How does a small helical protein grip a surface where greasy side chains lie among exposed backbone groups? It has to cover the nonpolar patches without depriving the polar atoms of hydrogen-bond partners. That is the problem posed by this site on a putative 4-hydroxy-4-methyl-2-oxoglutarate aldolase from Chloroflexota.

The target sequence: MSMEIRCLFPDLGPMVGYAATATIRAKSPGHGDQTALYQHVRDVAGPRVVVVQDLDEPPGLGSLWGEVNATIFGALGCAGCVTNGCVRDLKEARAMGFHFFAAGPGVSHAYVRVESAGEPVTVGGLRVSPGDLIHADQHGVLLIPIEVAAELASAAERVVAAEQRLLRWVRSPEFDADELIERRRIKH

The starting design, a 92-residue minibinder: GKKEKKELMKELNELDELAEKAKSEEELKELFKELEKVVKKYLKDDKEAKAFVKLAKFLAIKNYAEKGNLEVFRRLLKWAITPVKWVAKKMN

Co-folded model of the target and the binder:
Amino acid sequence: MSMEIRCLFPDLGPMVGYAATATIRAKSPGHGDQTALYQHVRDVAGPRVVVVQDLDEPPGLGSLWGEVNATIFGALGCAGCVTNGCVRDLKEARAMGFHFFAAGPGVSHAYVRVESAGEPVTVGGLRVSPGDLIHADQHGVLLIPIEVAAELASAAERVVAAEQRLLRWVRSPEFDADELIERRRIKH
Amino acid sequence: GKKEKKELMKELNELDELAEKAKSEEELKELFKELEKVVKKYLKDDKEAKAFVKLAKFLAIKNYAEKGNLEVFRRLLKWAITPVKWVAKKMN
């Protein structure tokens, strides 16, 4: 089983939210506690991302995530999930805008159950604690320190603005190739 | 208090309705700015809500500059409203 976690709905854009964490097993029968996961999700500041470590070896023998759970956790204020396991009902989840980040599609529940909720997990080599700020897109999943998030936004706005000013000048009657070359030499 | 909670929820619902009707990046940017004002007014001590809205705004602007997809911009704005509604529901 690949440990690679992939964005299954890249056209939905980026996913961002505070982590709610859980572990699952599906290989054999057992008791789970999905109510504990609901309670944990409710206690995380929203919006939320549910990060699920599949404890089976290999992971992905059964999937927690399908249409029913995407609907339930969407209603609980979750943007989507991140798991090292598999997911189901891709068309249905995509249509409701619930993000799936997973190893890939699967076809079966098997004996899937929630083993724990609200404890740190490791998914795709990333250790995630409850309340961590998750960012995910087609390029991967990462944690963002919340105090840095506003600074990143400000820096990105400045870069985009500078690029737009350059493009407007290049497209204008005032554009001059010699001036462009001179500006590039100075900025180096 | 209960009066502030009611006013906050009213403003958030209005922003959500306007977000659904918006037809341009510029309109959605202005609605993000209004959301930031609402957070500053009613949730001034909630650093996490403030940072989340700024991050969502950044992601919406960045994604639109790269892909030009207005519906992703709209989705991120509406998604940014969600945590503010959640905090509002917990106010006394």

All structures and binding changes here are computed predictions, with nothing measured at the bench. The binder meets the target through its third and fourth helices, and each variant is compared with the parent sequence, meaning the best design so far.

The substitution W79->F, in the binder's fourth helix, ranks worse. Tryptophan lies against target P47, G77, C78 and A79 and hydrogen-bonds to the backbone of target V16. Phenylalanine is smaller and has no donor, either of which could explain why the variant has no reliable placement on the target. W79 stays.

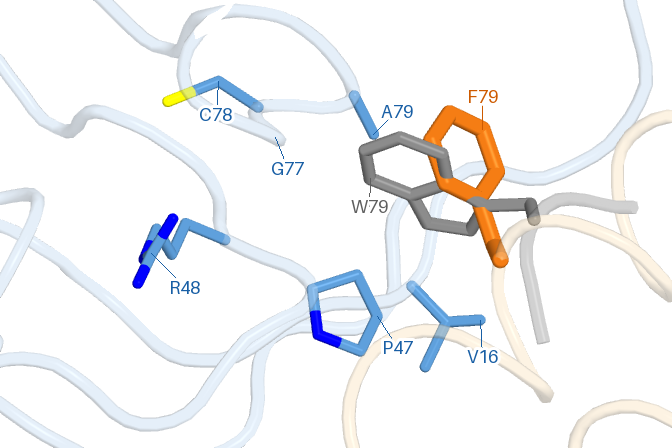
W79->F near target V16, P47 and A79, with the old side chain in gray, the new one in orange and target residues in blue. Only one of the repeated predictions is pictured each time, with dashes for its possible hydrogen bonds; the description keeps to bonds found in a majority of the models.

With L55->T/F58->Q/R75->M, predicted affinity is far lower, and the set is dropped. In the parent sequence, F58 covers target A153 and A156, L55 grazes the nonpolar patch around target V16, and R75 just reaches target L12. The variant's docking is uncertain. Lost hydrophobic surface is a plausible cause, but the substitutions cannot be judged separately.

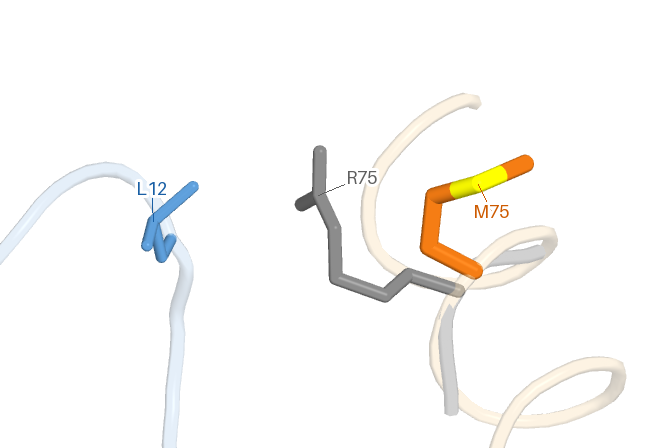
R75->M beside target L12, with the variant overlaid on the parent's pose.

L76->V ranks far worse and is discarded. Leucine rests on target P14, whereas with valine no dependable binding mode emerges. The shorter side chain may fall short of the proline, and its beta branching is less suited to a helix.

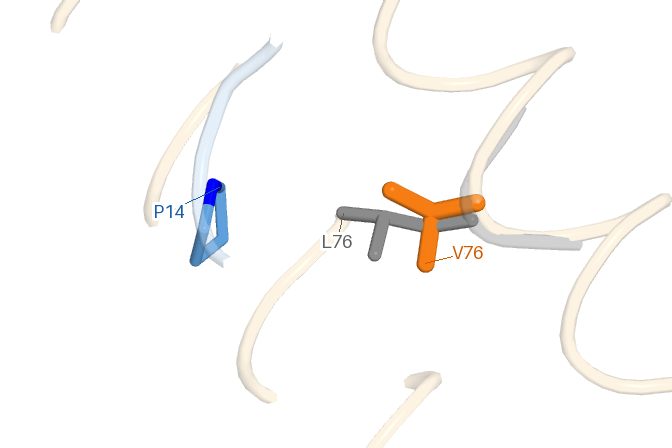
L76->V beside target P14, with the variant overlaid on the parent's pose.

T82->A gives higher predicted affinity and enters the parent sequence. Neither residue touches the target consistently, so contacts do not explain the gain. Alanine's preference for helices may steady the binder's fourth helix.

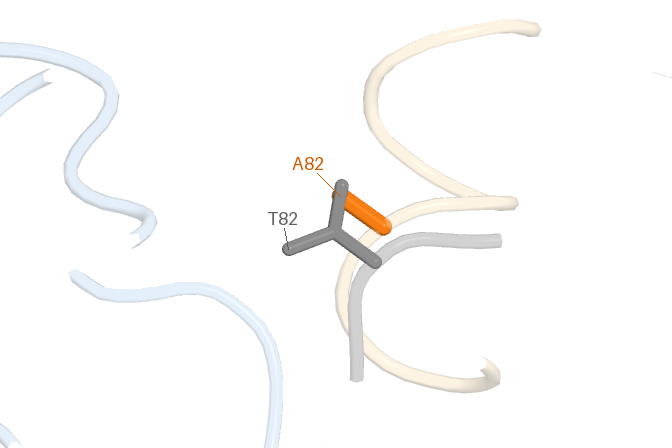
T82->A, with no target residue close enough to be drawn.

F52->Y, in the third helix, ranks far worse, so phenylalanine remains. Its ring sits among target V16, Y18, P47 and L133, and adding a hydroxyl leaves the complex poorly defined. This largely nonpolar pocket may offer that group neither room nor a partner.

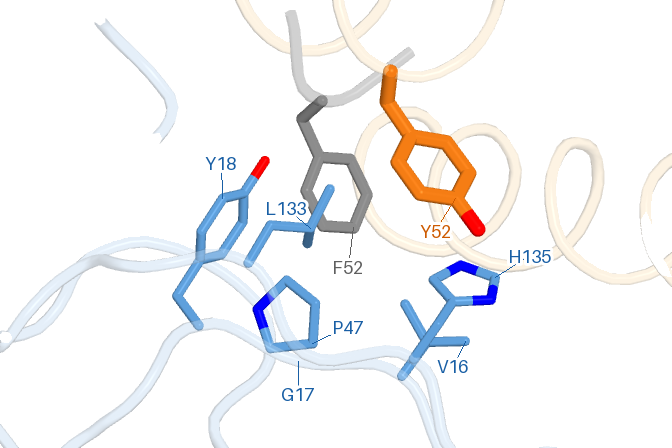
F52->Y among target V16, Y18, P47 and L133.

For K29->E/A51->G/K89->R, predicted affinity is much lower, and the parent sequence stands. Binder A51 touches target I146 and A150, while neither lysine has a lasting contact. The variant cannot be placed with confidence, and the effects of losing a methyl group and changing the surface charge are entangled.

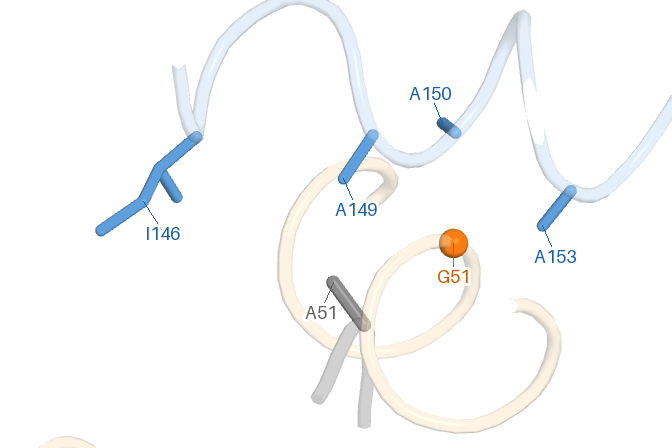
A51->G near target I146, A149, A150 and A153.

R75->K ranks far worse and is not kept. In the current parent sequence, arginine hydrogen-bonds to the backbone of target L12. Lysine preserves the charge but yields no convincing complex, suggesting that arginine's reach and arrangement of donors matter.

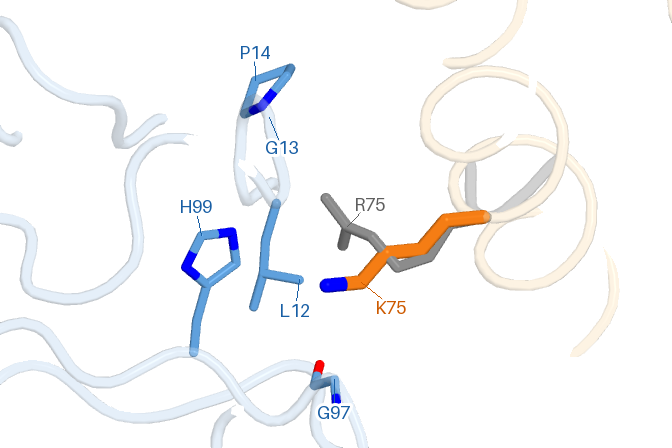
R75->K near target L12, G13 and P14, with the variant overlaid on the parent's pose.

E48->D lowers predicted affinity sharply, so glutamate stays. It only brushes target Y18 and I146, which hardly explains why the aspartate variant lacks a clear binding mode. Shorter reach or weaker helix propensity could contribute.

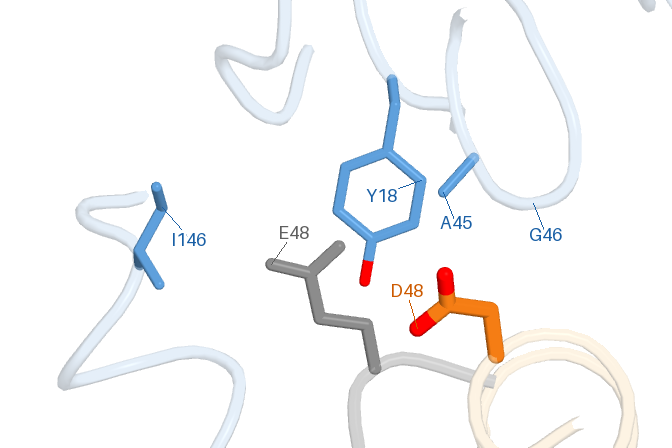
E48->D near target Y18, A45, G46 and I146.

The variant L59->I ranks far worse and is set aside. Leucine fits against target V16 and H135, but with its isomer the binder's position is unresolved. Moving the branch closer to the backbone probably spoils the fit or strains the helix.

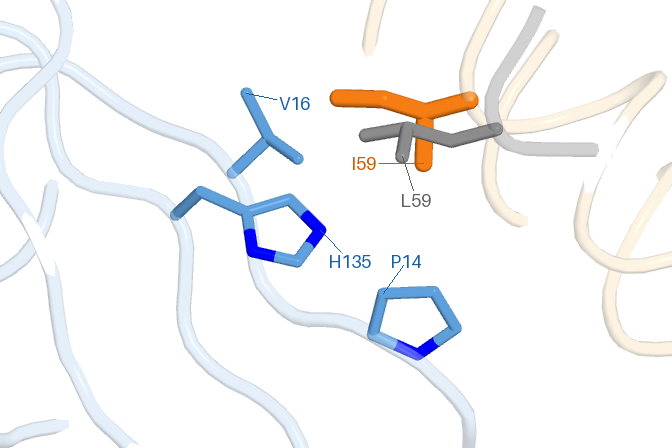
L59->I beside target P14, V16 and H135.

With A51->G/L55->Y/N63->H, predicted affinity is far higher, and this becomes the parent sequence. Where binder L55 only skimmed the surface, tyrosine presses against target V16, I144 and A149 and hydrogen-bonds to target H135. Binder H63 meets target P14 more fully than asparagine did, while G51 retains only faint contact with target I146 and A150.

Elsewhere, binder A82 reaches target G46, and binder L59 and L76 loosen their hold on target V16 and P14, respectively. Tyrosine's mix of bulk and hydrogen bonding is an appealing explanation, but no variant isolates it. A51->G has now appeared in both a losing and a winning combination, so its own effect is unknown.

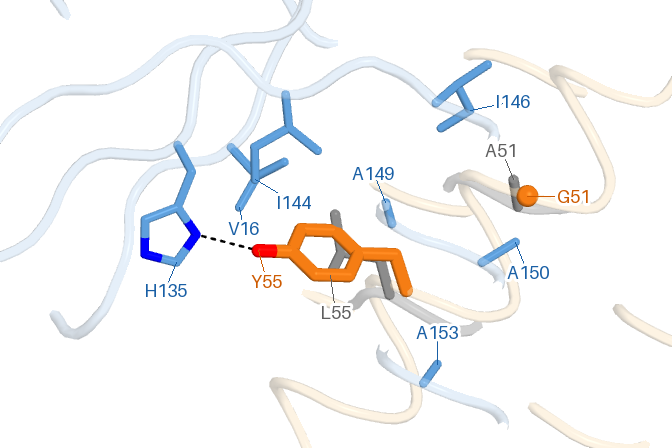
L55->Y and A51->G near target V16, H135, I144, I146 and A149.

V72->L ranks far worse, and valine is retained. Valine lies against target G13, whereas leucine contacts target P14 instead. Glycine allows a close approach to the backbone, which a compact side chain may exploit better than a longer one.

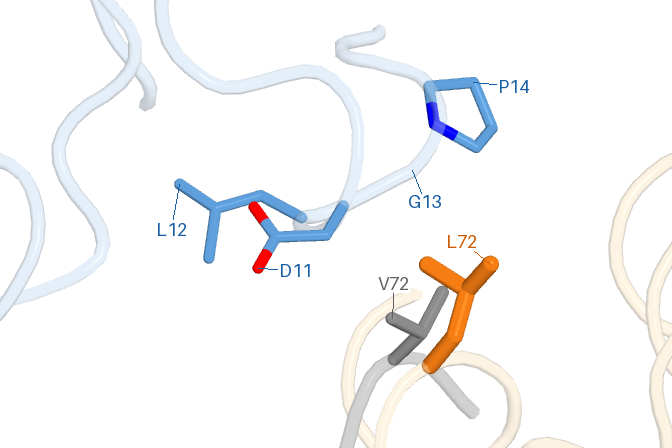
V72->L beside target D11, L12, G13 and P14.

P83->N ranks far better and is carried forward. Proline leans on target G46 and P47, while asparagine hydrogen-bonds to the backbone of that glycine, and binder A82 gives up its contact there. The new bond may drive the gain, though removing a proline from a helix could also help.

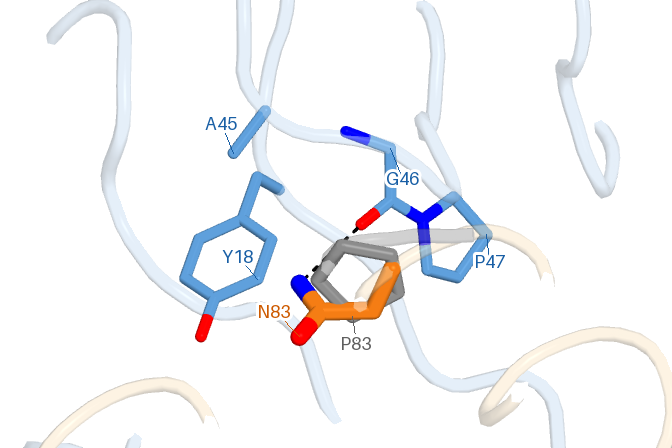
P83->N near target Y18, A45, G46 and P47.

F58->Y/V72->S/N83->S has much lower predicted affinity and is rejected. Binder Y58 still covers target A153 and A156. S72 trades packing against target L12 and G13 for a hydrogen bond to the L12 backbone, and S83 bonds to target Y18 instead of G46. Binder K57 gains a salt bridge to target E157, binder R75 switches its backbone partner from target L12 to G97, and binder E48 and W79 lose some packing. The new polar contacts apparently fail to offset the losses, though no single substitution can be blamed.

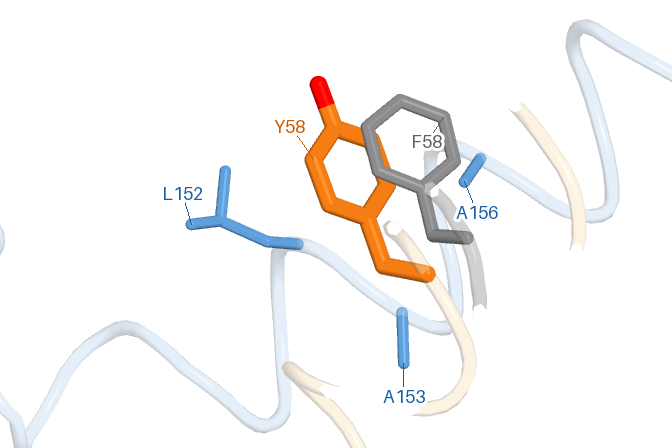
F58->Y beside target L152, A153 and A156.

F52->I ranks far worse, leaving the parent sequence unchanged. Phenylalanine's close fit with target V16, Y18, P47 and L133 gives way to glancing contact with target Y18, L133 and A149. Binder W79 also shifts, from target M15 and A79 toward V16 and G17. Hydrophobicity alone seems insufficient without the ring's size and shape.

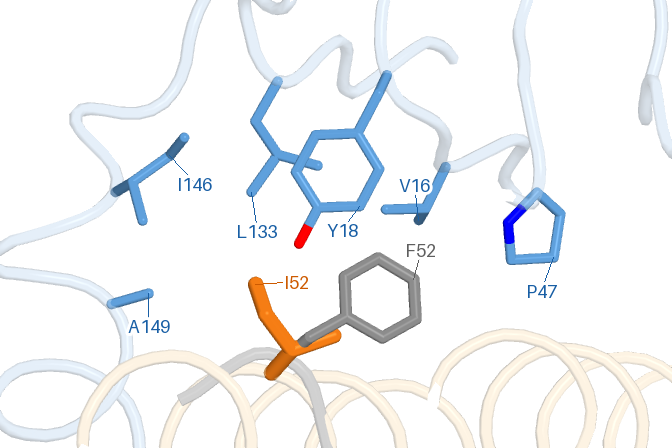
F52->I among target V16, Y18, P47, L133 and A149.

With F52->D, predicted affinity is far lower, and phenylalanine again stays. The ring's pocket contacts give way to an uncertain docking. Aspartate probably both underfills the space and pays heavily to bury its charge.

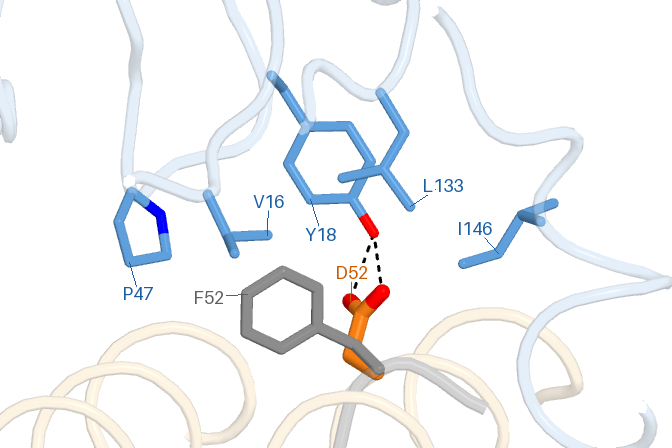
F52->D among target V16, Y18, P47 and L133.

L76->Y ranks worse and is not adopted. Leucine now only lightly touches target P14 and V16, while tyrosine sits against that proline and hydrogen-bonds to its backbone. Binder L59 and W79 pick up target V16 and H99, but binder F58, L59 and H63 lose their packing with target A153, H135 and P14, respectively. The larger ring appears to improve its own contacts at its neighbors' expense.

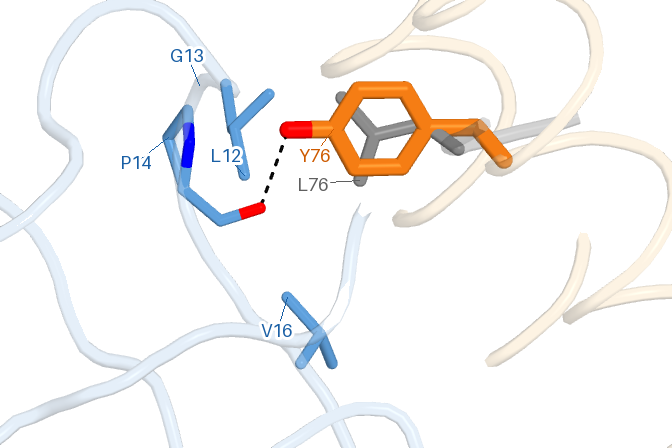
L76->Y near target L12, G13, P14 and V16.

The best design carries A51->G/L55->Y/N63->H/T82->A/P83->N. It ranks far better than the start, and its interface is predicted with confidence.

Its sequence: GKKEKKELMKELNELDELAEKAKSEEELKELFKELEKVVKKYLKDDKEAKGFVKYAKFLAIKHYAEKGNLEVFRRLLKWAIANVKWVAKKMN

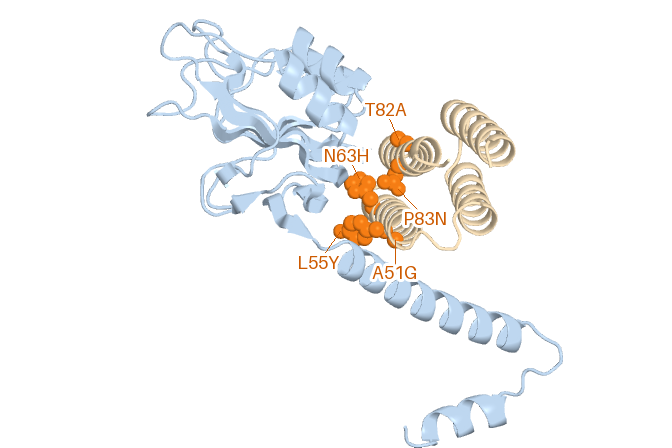
The final complex, with the target in pale blue, the binder in pale orange and side chains that differ from the start as orange spheres.

Against this target, the predictions favor closely fitted nonpolar side chains supported by well-placed hydrogen bonds. On the binder's third helix, that means phenylalanine at 52 for the pocket around target V16 and P47, leucine at 59 against target H135, and probably an aromatic ring at 58 over target A153 and A156. Binder Y55, bonded to target H135, is favored as part of a set with G51 and H63, and glutamate is preferred to aspartate at 48.

On the fourth helix, the predictions favor compact valine at 72, leucine at 76, tryptophan at 79 and alanine at 82. Arginine at 75 and asparagine at 83 supply hydrogen bonds to the target's loop backbone at L12 and G46. Binder W86 also contacts the backbone, at target V44, although no variant tests it.

The changes to avoid are a polar or smaller residue at binder position 52, extra bulk at 72 or 76, and beta-branched replacements for the leucines at 59 and 76. Even conservative substitutions can sharply lower predicted affinity here, and a new hydrogen bond seems to pay only when the surrounding fit survives.